# Point mutations in a minibinder against a bacterial Rieske domain-containing protein

An arginine, set in a loop between a methionine and a pair of leucines, is the most distinctive residue of the site examined here. It belongs to the target, a bacterial Rieske domain-containing protein.

Target sequence: MAERPVLVGLIPQAVVIDPGDQVSWISDAGNLRVEFDVNRCPFSSNVFQAPTGMRLLSGPPRPGSKAATYKYRLWLNDQLVGQGEVILREK

The starting design is a helical minibinder of 87 residues: SSRKEILQERIEIAYNELFEAIERRKLETDPKKIARISRRIRRLARRLEGRVKAVFAYYKKNPDPKLKRFAKEGRKVLKEAREVLAQ

The predicted pose of the binder on its target:
């Protein structure tokens, strides 16, 4: 009987964007879900999901979004695997 | 960009836009805003349908498992759009 370990890495992810930019997430390992707090999200939606291998696209921040760091949870195959940050710069 | 890459990008964009609109509608309580989002969902669904058809047309001559999977996932979110709009 062989043990087949699966290494699950939680890598802090921070991405810096300007107004007008968008974020993309991708994984070939499974479906992705990205979730921001509904009250602290610069995008038009606080939940994003895409199937395996498809880019998950945030769209640009809403006009007038405050420059700040916005945290999100990252789910892979419906399991919480980490957190990340979107850092929205001022114009 | 190759034809495959263009089709892939187009379906990715349409999928993400429709998924977002569906989720926004689920959260909305104002009937006027629900109606506005619902019109957007219908427009986005028609766009995604067209892009799914384009992928299947390409697929007939150029089989590609990833593009097929993307088109099938597009059909799933189209089904969800119809269900949300029926509520």

All structures and outcomes are computed rather than measured, with each effect drawn from a comparison of predicted interfaces. Each design adds one mutation to the parent, meaning the best binder so far, and is judged against it.

## Design 1: F70Y

The F70Y mutant is classed as affinity-reducing in the prediction. The mutation adds a hydroxyl to an aromatic ring on binder helix 3. Neither the starting design nor the mutant can be placed reliably on the target, so contacts cannot explain the difference. The starting design remains the parent.

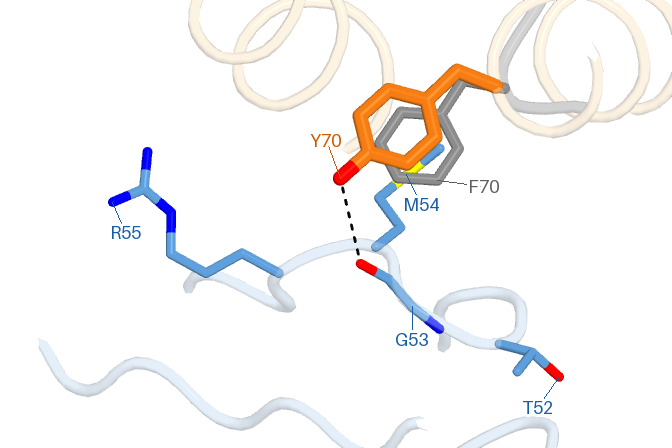
F70Y, with the old side chain in gray, the new one in orange and target residues T52, G53, M54 and R55 in blue. Each close-up shows one of several predicted models, with close polar atoms joined by dashes; the discussion ignores those that don't recur across predictions.

## Design 2: E12V

Set against the parent, the E12V variant is predicted to bind more weakly. A small, branched hydrophobic residue replaces an acidic one on helix 1. The binding mode is uncertain both before and after, which leaves the cause open, and the mutation is dropped.

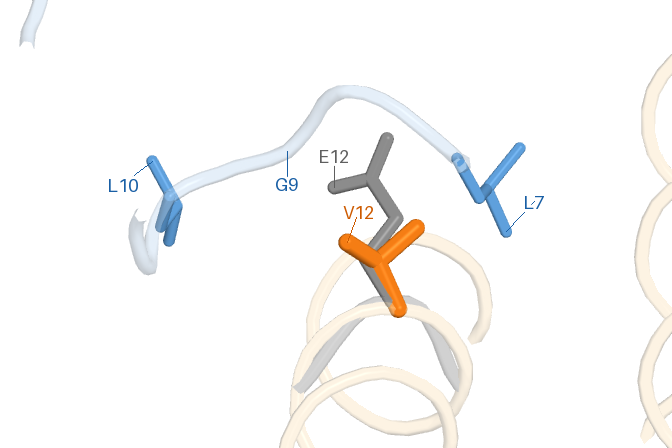
E12V near target L7, G9 and L10, with the parent superimposed on the variant's pose.

## Design 3: E73S

With E73S in place, the binder is predicted to outbind the parent by a wide margin. The complex now has a well-defined arrangement, in which S73 on binder helix 3 rests against target P51. A plausible reading is that serine fits close to the proline ring, where a long, charged glutamate would crowd it or be stripped of water without finding a partner. This design becomes the parent.

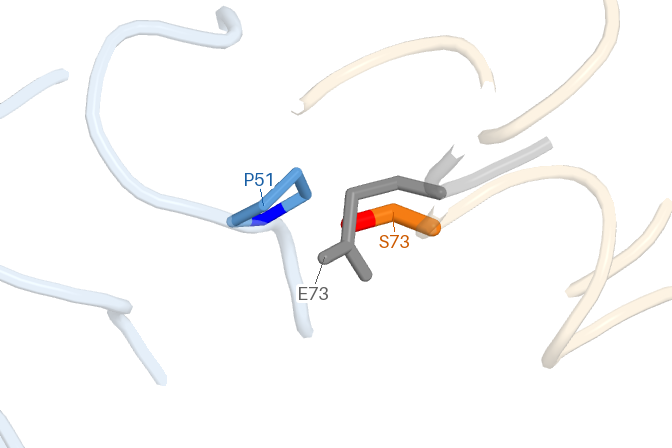
E73S beside target P51.

## Design 4: F19I

The computed consequence of F19I for complex formation is a large loss. In the parent, F19 on helix 1 lies across the target strand formed by V47, F48 and Q49, whereas the mutant has no dependable placement. Isoleucine is also hydrophobic, but it is shorter and branches near the backbone, so it probably cannot cover the strand as a flat ring does. The binder keeps F19.

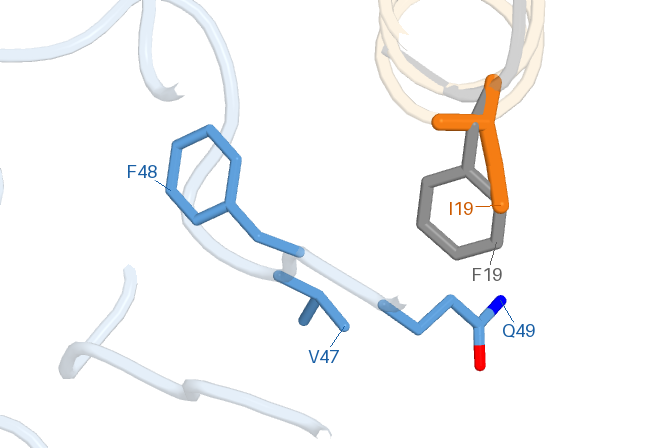
F19I with target V47, F48 and Q49.

## Design 5: Y15W

Carrying Y15W, the binder is expected to engage the target far less readily. The parent's Y15, on helix 1, nestles against target A50, P51 and M54, where a strand gives way to a loop. With tryptophan, the binding mode becomes uncertain. The larger double ring may not fit a niche that accommodates tyrosine, and the mutation is discarded.

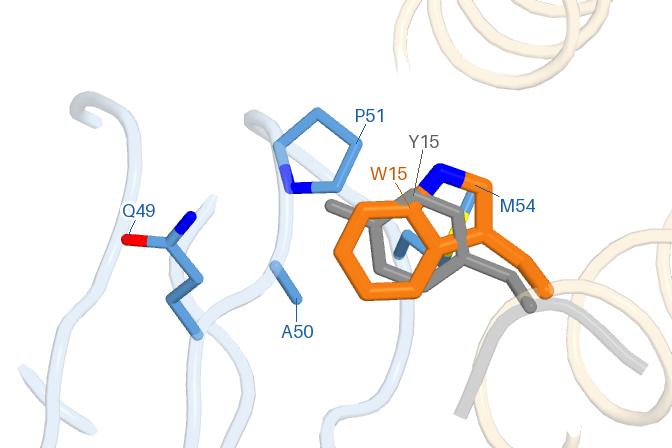
Y15W among target Q49, A50, P51 and M54.

## Design 6: F19L

Modelled in complex with the target, the F19L variant is a much weaker binder. The ring that covers target V47, F48 and Q49 is gone, and the binder no longer docks convincingly. Leucine suits a helix well and lacks isoleucine's early branch, so the missing aromatic surface is the likelier cause of both losses. The parent is unchanged.

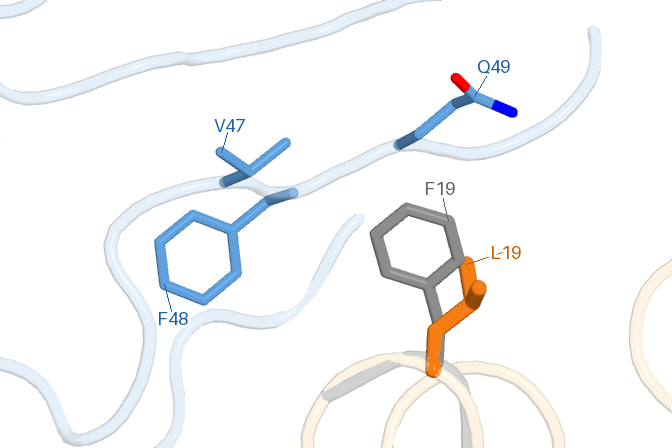
F19L near target V47, F48 and Q49, with the variant superimposed on the parent's pose.

## Design 7: E12Q

The prediction classes E12Q as affinity-reducing. In the parent, E12 lies against target M54 and R55, hydrogen-bonds to the R55 backbone and forms a salt bridge with its side chain. Glutamine keeps the M54 contact and the backbone bond but loses the salt bridge and the packing against R55. Binder E9 pairs with that arginine instead, apparently without making up the difference. Because glutamine is so close to glutamate in shape, the charge itself seems to matter, and E12 stays.

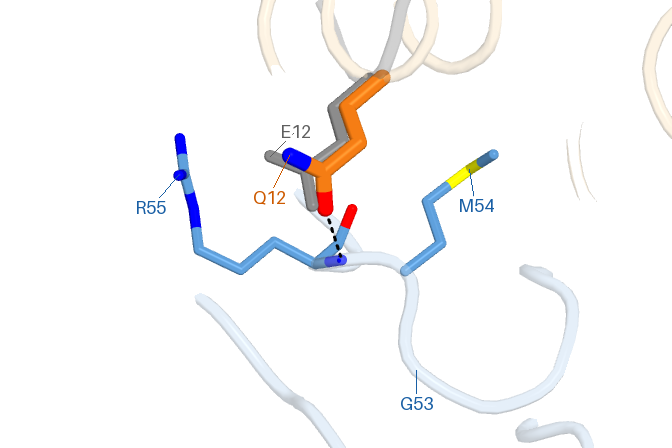
E12Q beside target G53, M54 and R55.

## Design 8: E12V

Compared with a parent that now carries S73, the E12V variant is predicted to bind far more weakly. Valine can supply neither the salt bridge nor the side-chain hydrogen bond to target R55, and no reliable complex emerges. The drop is steeper than with glutamine, which suggests that reach and hydrogen bonding contribute alongside charge. The mutation is again set aside.

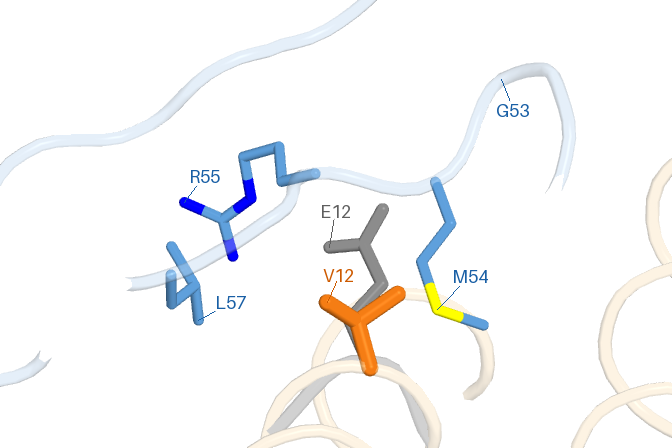
E12V near target G53, M54, R55 and L57, with the variant overlaid on the parent's pose.

## Design 9: R24E

With R24E in place, the modelled binder outperforms the parent. R24 on helix 1 leans on target S44 and S45, whereas glutamate only grazes S44. New contacts form elsewhere: binder E20 meets target S45 and F48, and binder R69 meets target P51. The benefit may therefore come from a resettling of the helices more than from any direct contact of the new side chain. R24E joins E73S in the parent.

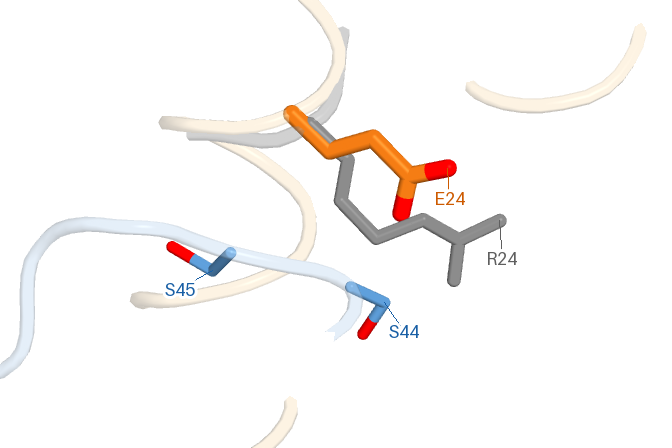
R24E beside target S44 and S45.

## Design 10: F19K

For F19K, the predicted effect on complex formation is a large loss. Lysine still reaches target Q49 but gives up V47 and F48, and binder R69 comes away from target P51. A flexible chain with a charged tip is presumably a poor cover for the hydrophobic part of the strand. Phenylalanine is retained.

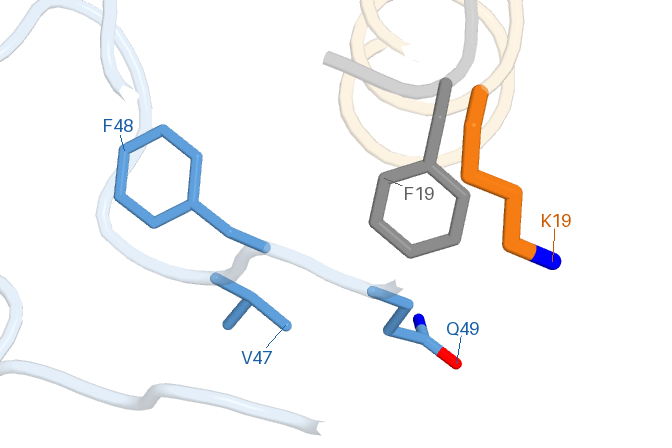
F19K alongside target V47, F48 and Q49.

## Design 11: E24D

Bearing E24D, the binder is predicted to associate with the target much less readily. Glutamate brushes target S44, and aspartate brushes S44 and S45, a difference too small to explain the result. Both side chains are acidic, so negative charge alone does not seem to be enough here. Aspartate's shorter reach or its lower tendency to form helices could be responsible. The parent keeps E24.

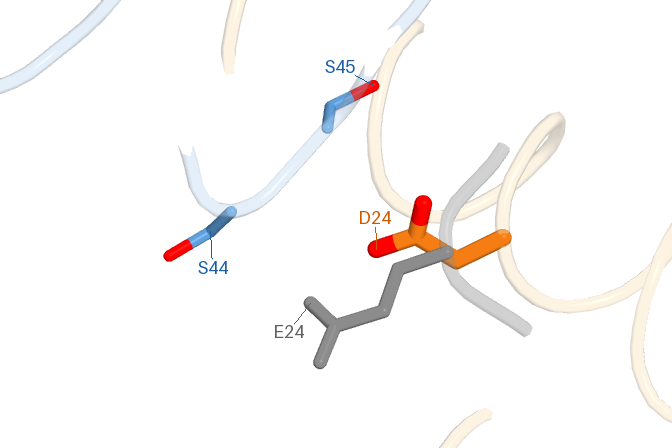
E24D near target S44 and S45.

## Design 12: F19A

In the modelled complex, the F19A variant appears to be a far weaker binder. Alanine makes no lasting contact with the target, leaving V47, F48 and Q49 without the ring that covers them in the parent. Binder E20 also loses target S45, and binder R69 loses target P51. These wider changes suggest that F19 helps to seat both helices, and it is kept.

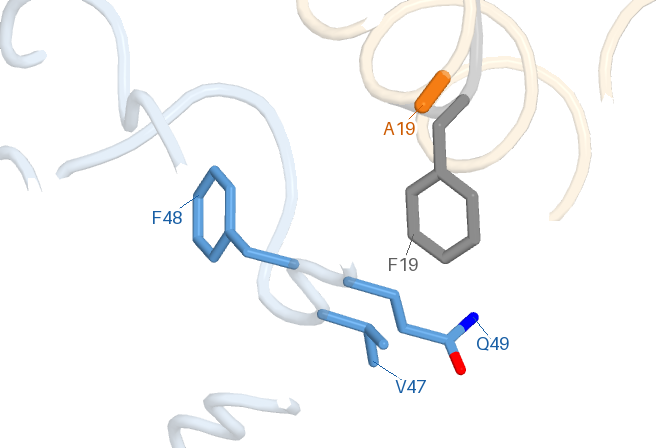
F19A with target strand residues V47, F48 and Q49.

## Design 13: F70D

The F70D mutant is computed to be strongly affinity-reducing. The parent's F70 sits against target G53 and M54, while the mutant cannot be positioned with confidence. Glycine leaves the backbone accessible and methionine offers a nonpolar side chain, a surface that probably suits a flat ring much better than a small carboxylate. The mutation is not carried forward.

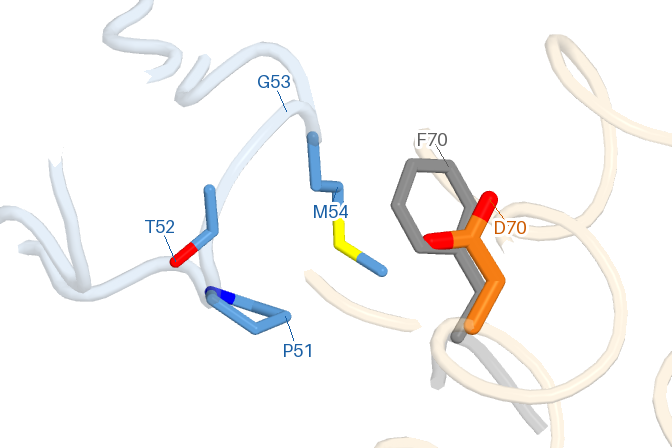
F70D beside target P51, T52, G53 and M54.

## Design 14: E9L

Relative to the parent, the E9L variant is expected to bind much more weakly. E9 on helix 1 makes only glancing contact with target R55, and leucine has no persistent partner on the target. So slight a contact does not account for the size of the loss, although longer-range attraction to the arginine may play a part. The binder retains E9.

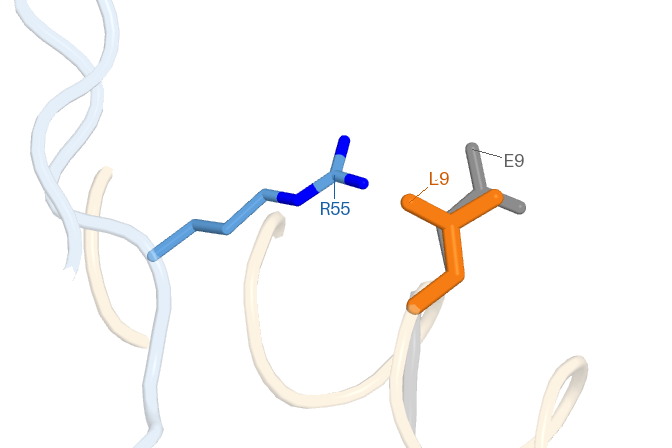
E9L near target R55.

## Design 15: E20R

With E20R in place, the binder is predicted to surpass the parent by far. E20 on helix 1 touches target S45 and F48. Arginine keeps F48, exchanges S45 for S58 and hydrogen-bonds to the backbone of target L57. In addition, binder E23 now meets target V47, and binder E24 settles onto target S44. Arginine probably suits this position because its long stem can lie along the phenyl ring while its tip donates a hydrogen bond, which a carboxylate cannot do. The new parent carries E20R, R24E and E73S.

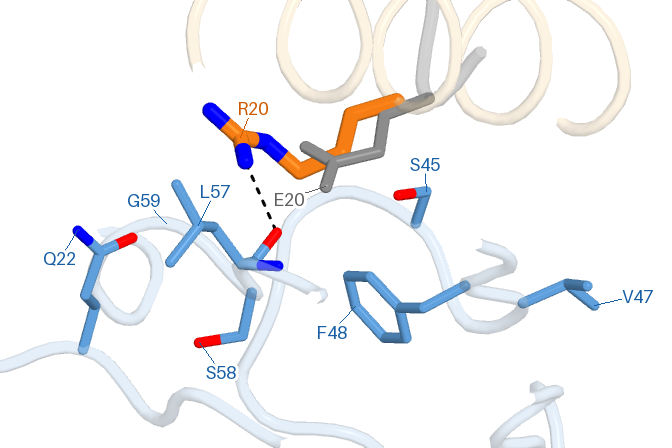
E20R among target Q22, S45, V47, F48, L57, S58 and G59.

## Design 16: N16T

The modelled consequence of N16T is a loss in binding. N16 on helix 1 hydrogen-bonds to the backbone of target R55 and L57 and lies against L56 and L57. Threonine preserves only the L56 contact. Asparagine's amide can donate and accept hydrogen bonds at separate atoms, and threonine's shorter side chain seems unable to span the same stretch of backbone. N16 stays.

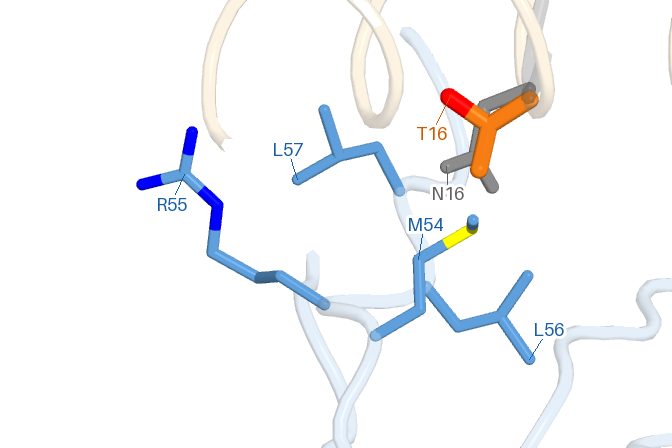
N16T alongside target M54, R55, L56 and L57.

## Design 17: R69L

Carrying R69L, the binder is expected to engage the target about as before. R69 on helix 3 rests on target P51 and T52 and hydrogen-bonds to the T52 backbone. Leucine maintains the packing without the bond, which suggests that nonpolar contact is sufficient here. With no clear gain, the parent keeps R69.

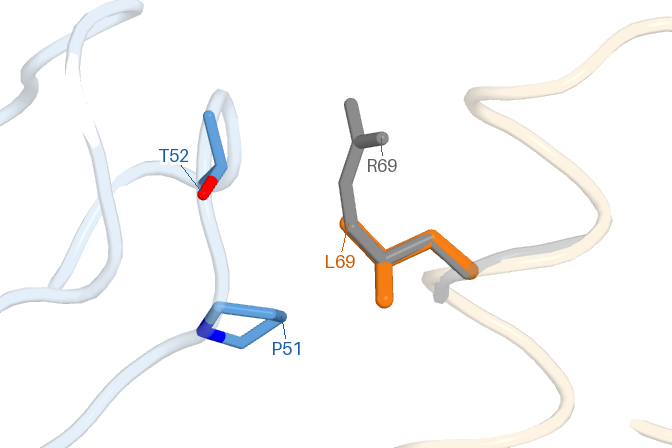
R69L beside target P51 and T52.

## Design 18: I13R

Modelled with the target, the I13R variant seems essentially no different as a binder. I13 on helix 1 only skims target L57, and arginine instead brings a positive charge close to target R55. The expected repulsion has little net effect, perhaps because a flexible side chain at the rim of the interface can stay solvated. The mutation is not adopted.

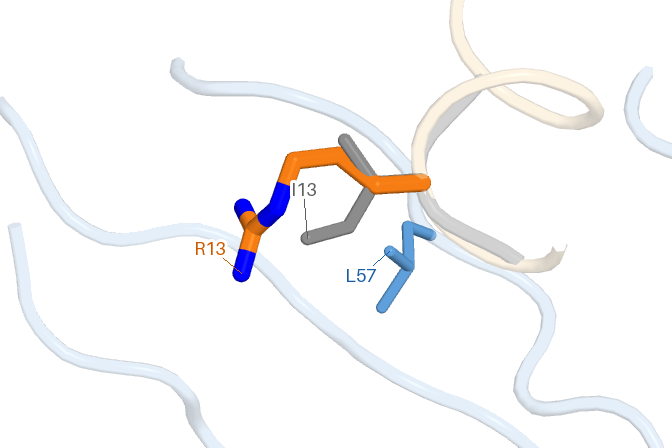
I13R near target L57.

## The final design and what the target wants

The best design overall is design 15, which combines E20R, R24E and E73S and is predicted to bind far better than the start, in a confidently modelled complex. Its sequence is: SSRKEILQERIEIAYNELFRAIEERKLETDPKKIARISRRIRRLARRLEGRVKAVFAYYKKNPDPKLKRFAKSGRKVLKEAREVLAQ

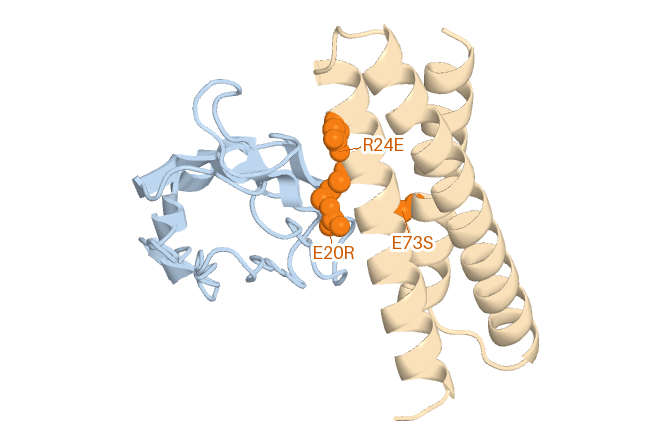
The whole final complex, with the target in pale blue, the binder in pale orange and the side chains that differ from the start as orange spheres.

The predictions favor a binder whose first helix joins aromatic packing to polar recognition of a loop. Position 19 calls for phenylalanine over target V47, F48 and Q49, since isoleucine, leucine, lysine and alanine all fare much worse. Position 15 prefers tyrosine to tryptophan against target A50, P51 and M54. Binder E12 provides a carboxylate for target R55, and together with binder N16 and R20 it hydrogen-bonds to the loop backbone at R55 and L57.

Farther along that helix, binder E23 and L27 contact target V47 and V38, respectively. Position 24 favors glutamate over arginine or aspartate, and in the final complex it touches target S44 and forms a salt bridge with target R62.

On helix 3, the predictions favor a close fit around the target loop from P51 to M54. This means a small serine at position 73 against P51 and phenylalanine at position 70 over G53 and M54, with binder K66 also touching G53. Position 69 accepts leucine as well as arginine, much as position 13 on helix 1 accepts arginine as well as isoleucine.

The changes to avoid, by these predictions, are replacing the binder's interface aromatics even with close relatives, removing the acid at position 9 or 12, shortening the polar side chain at 16 or 24, and placing an acid at 70 or 73.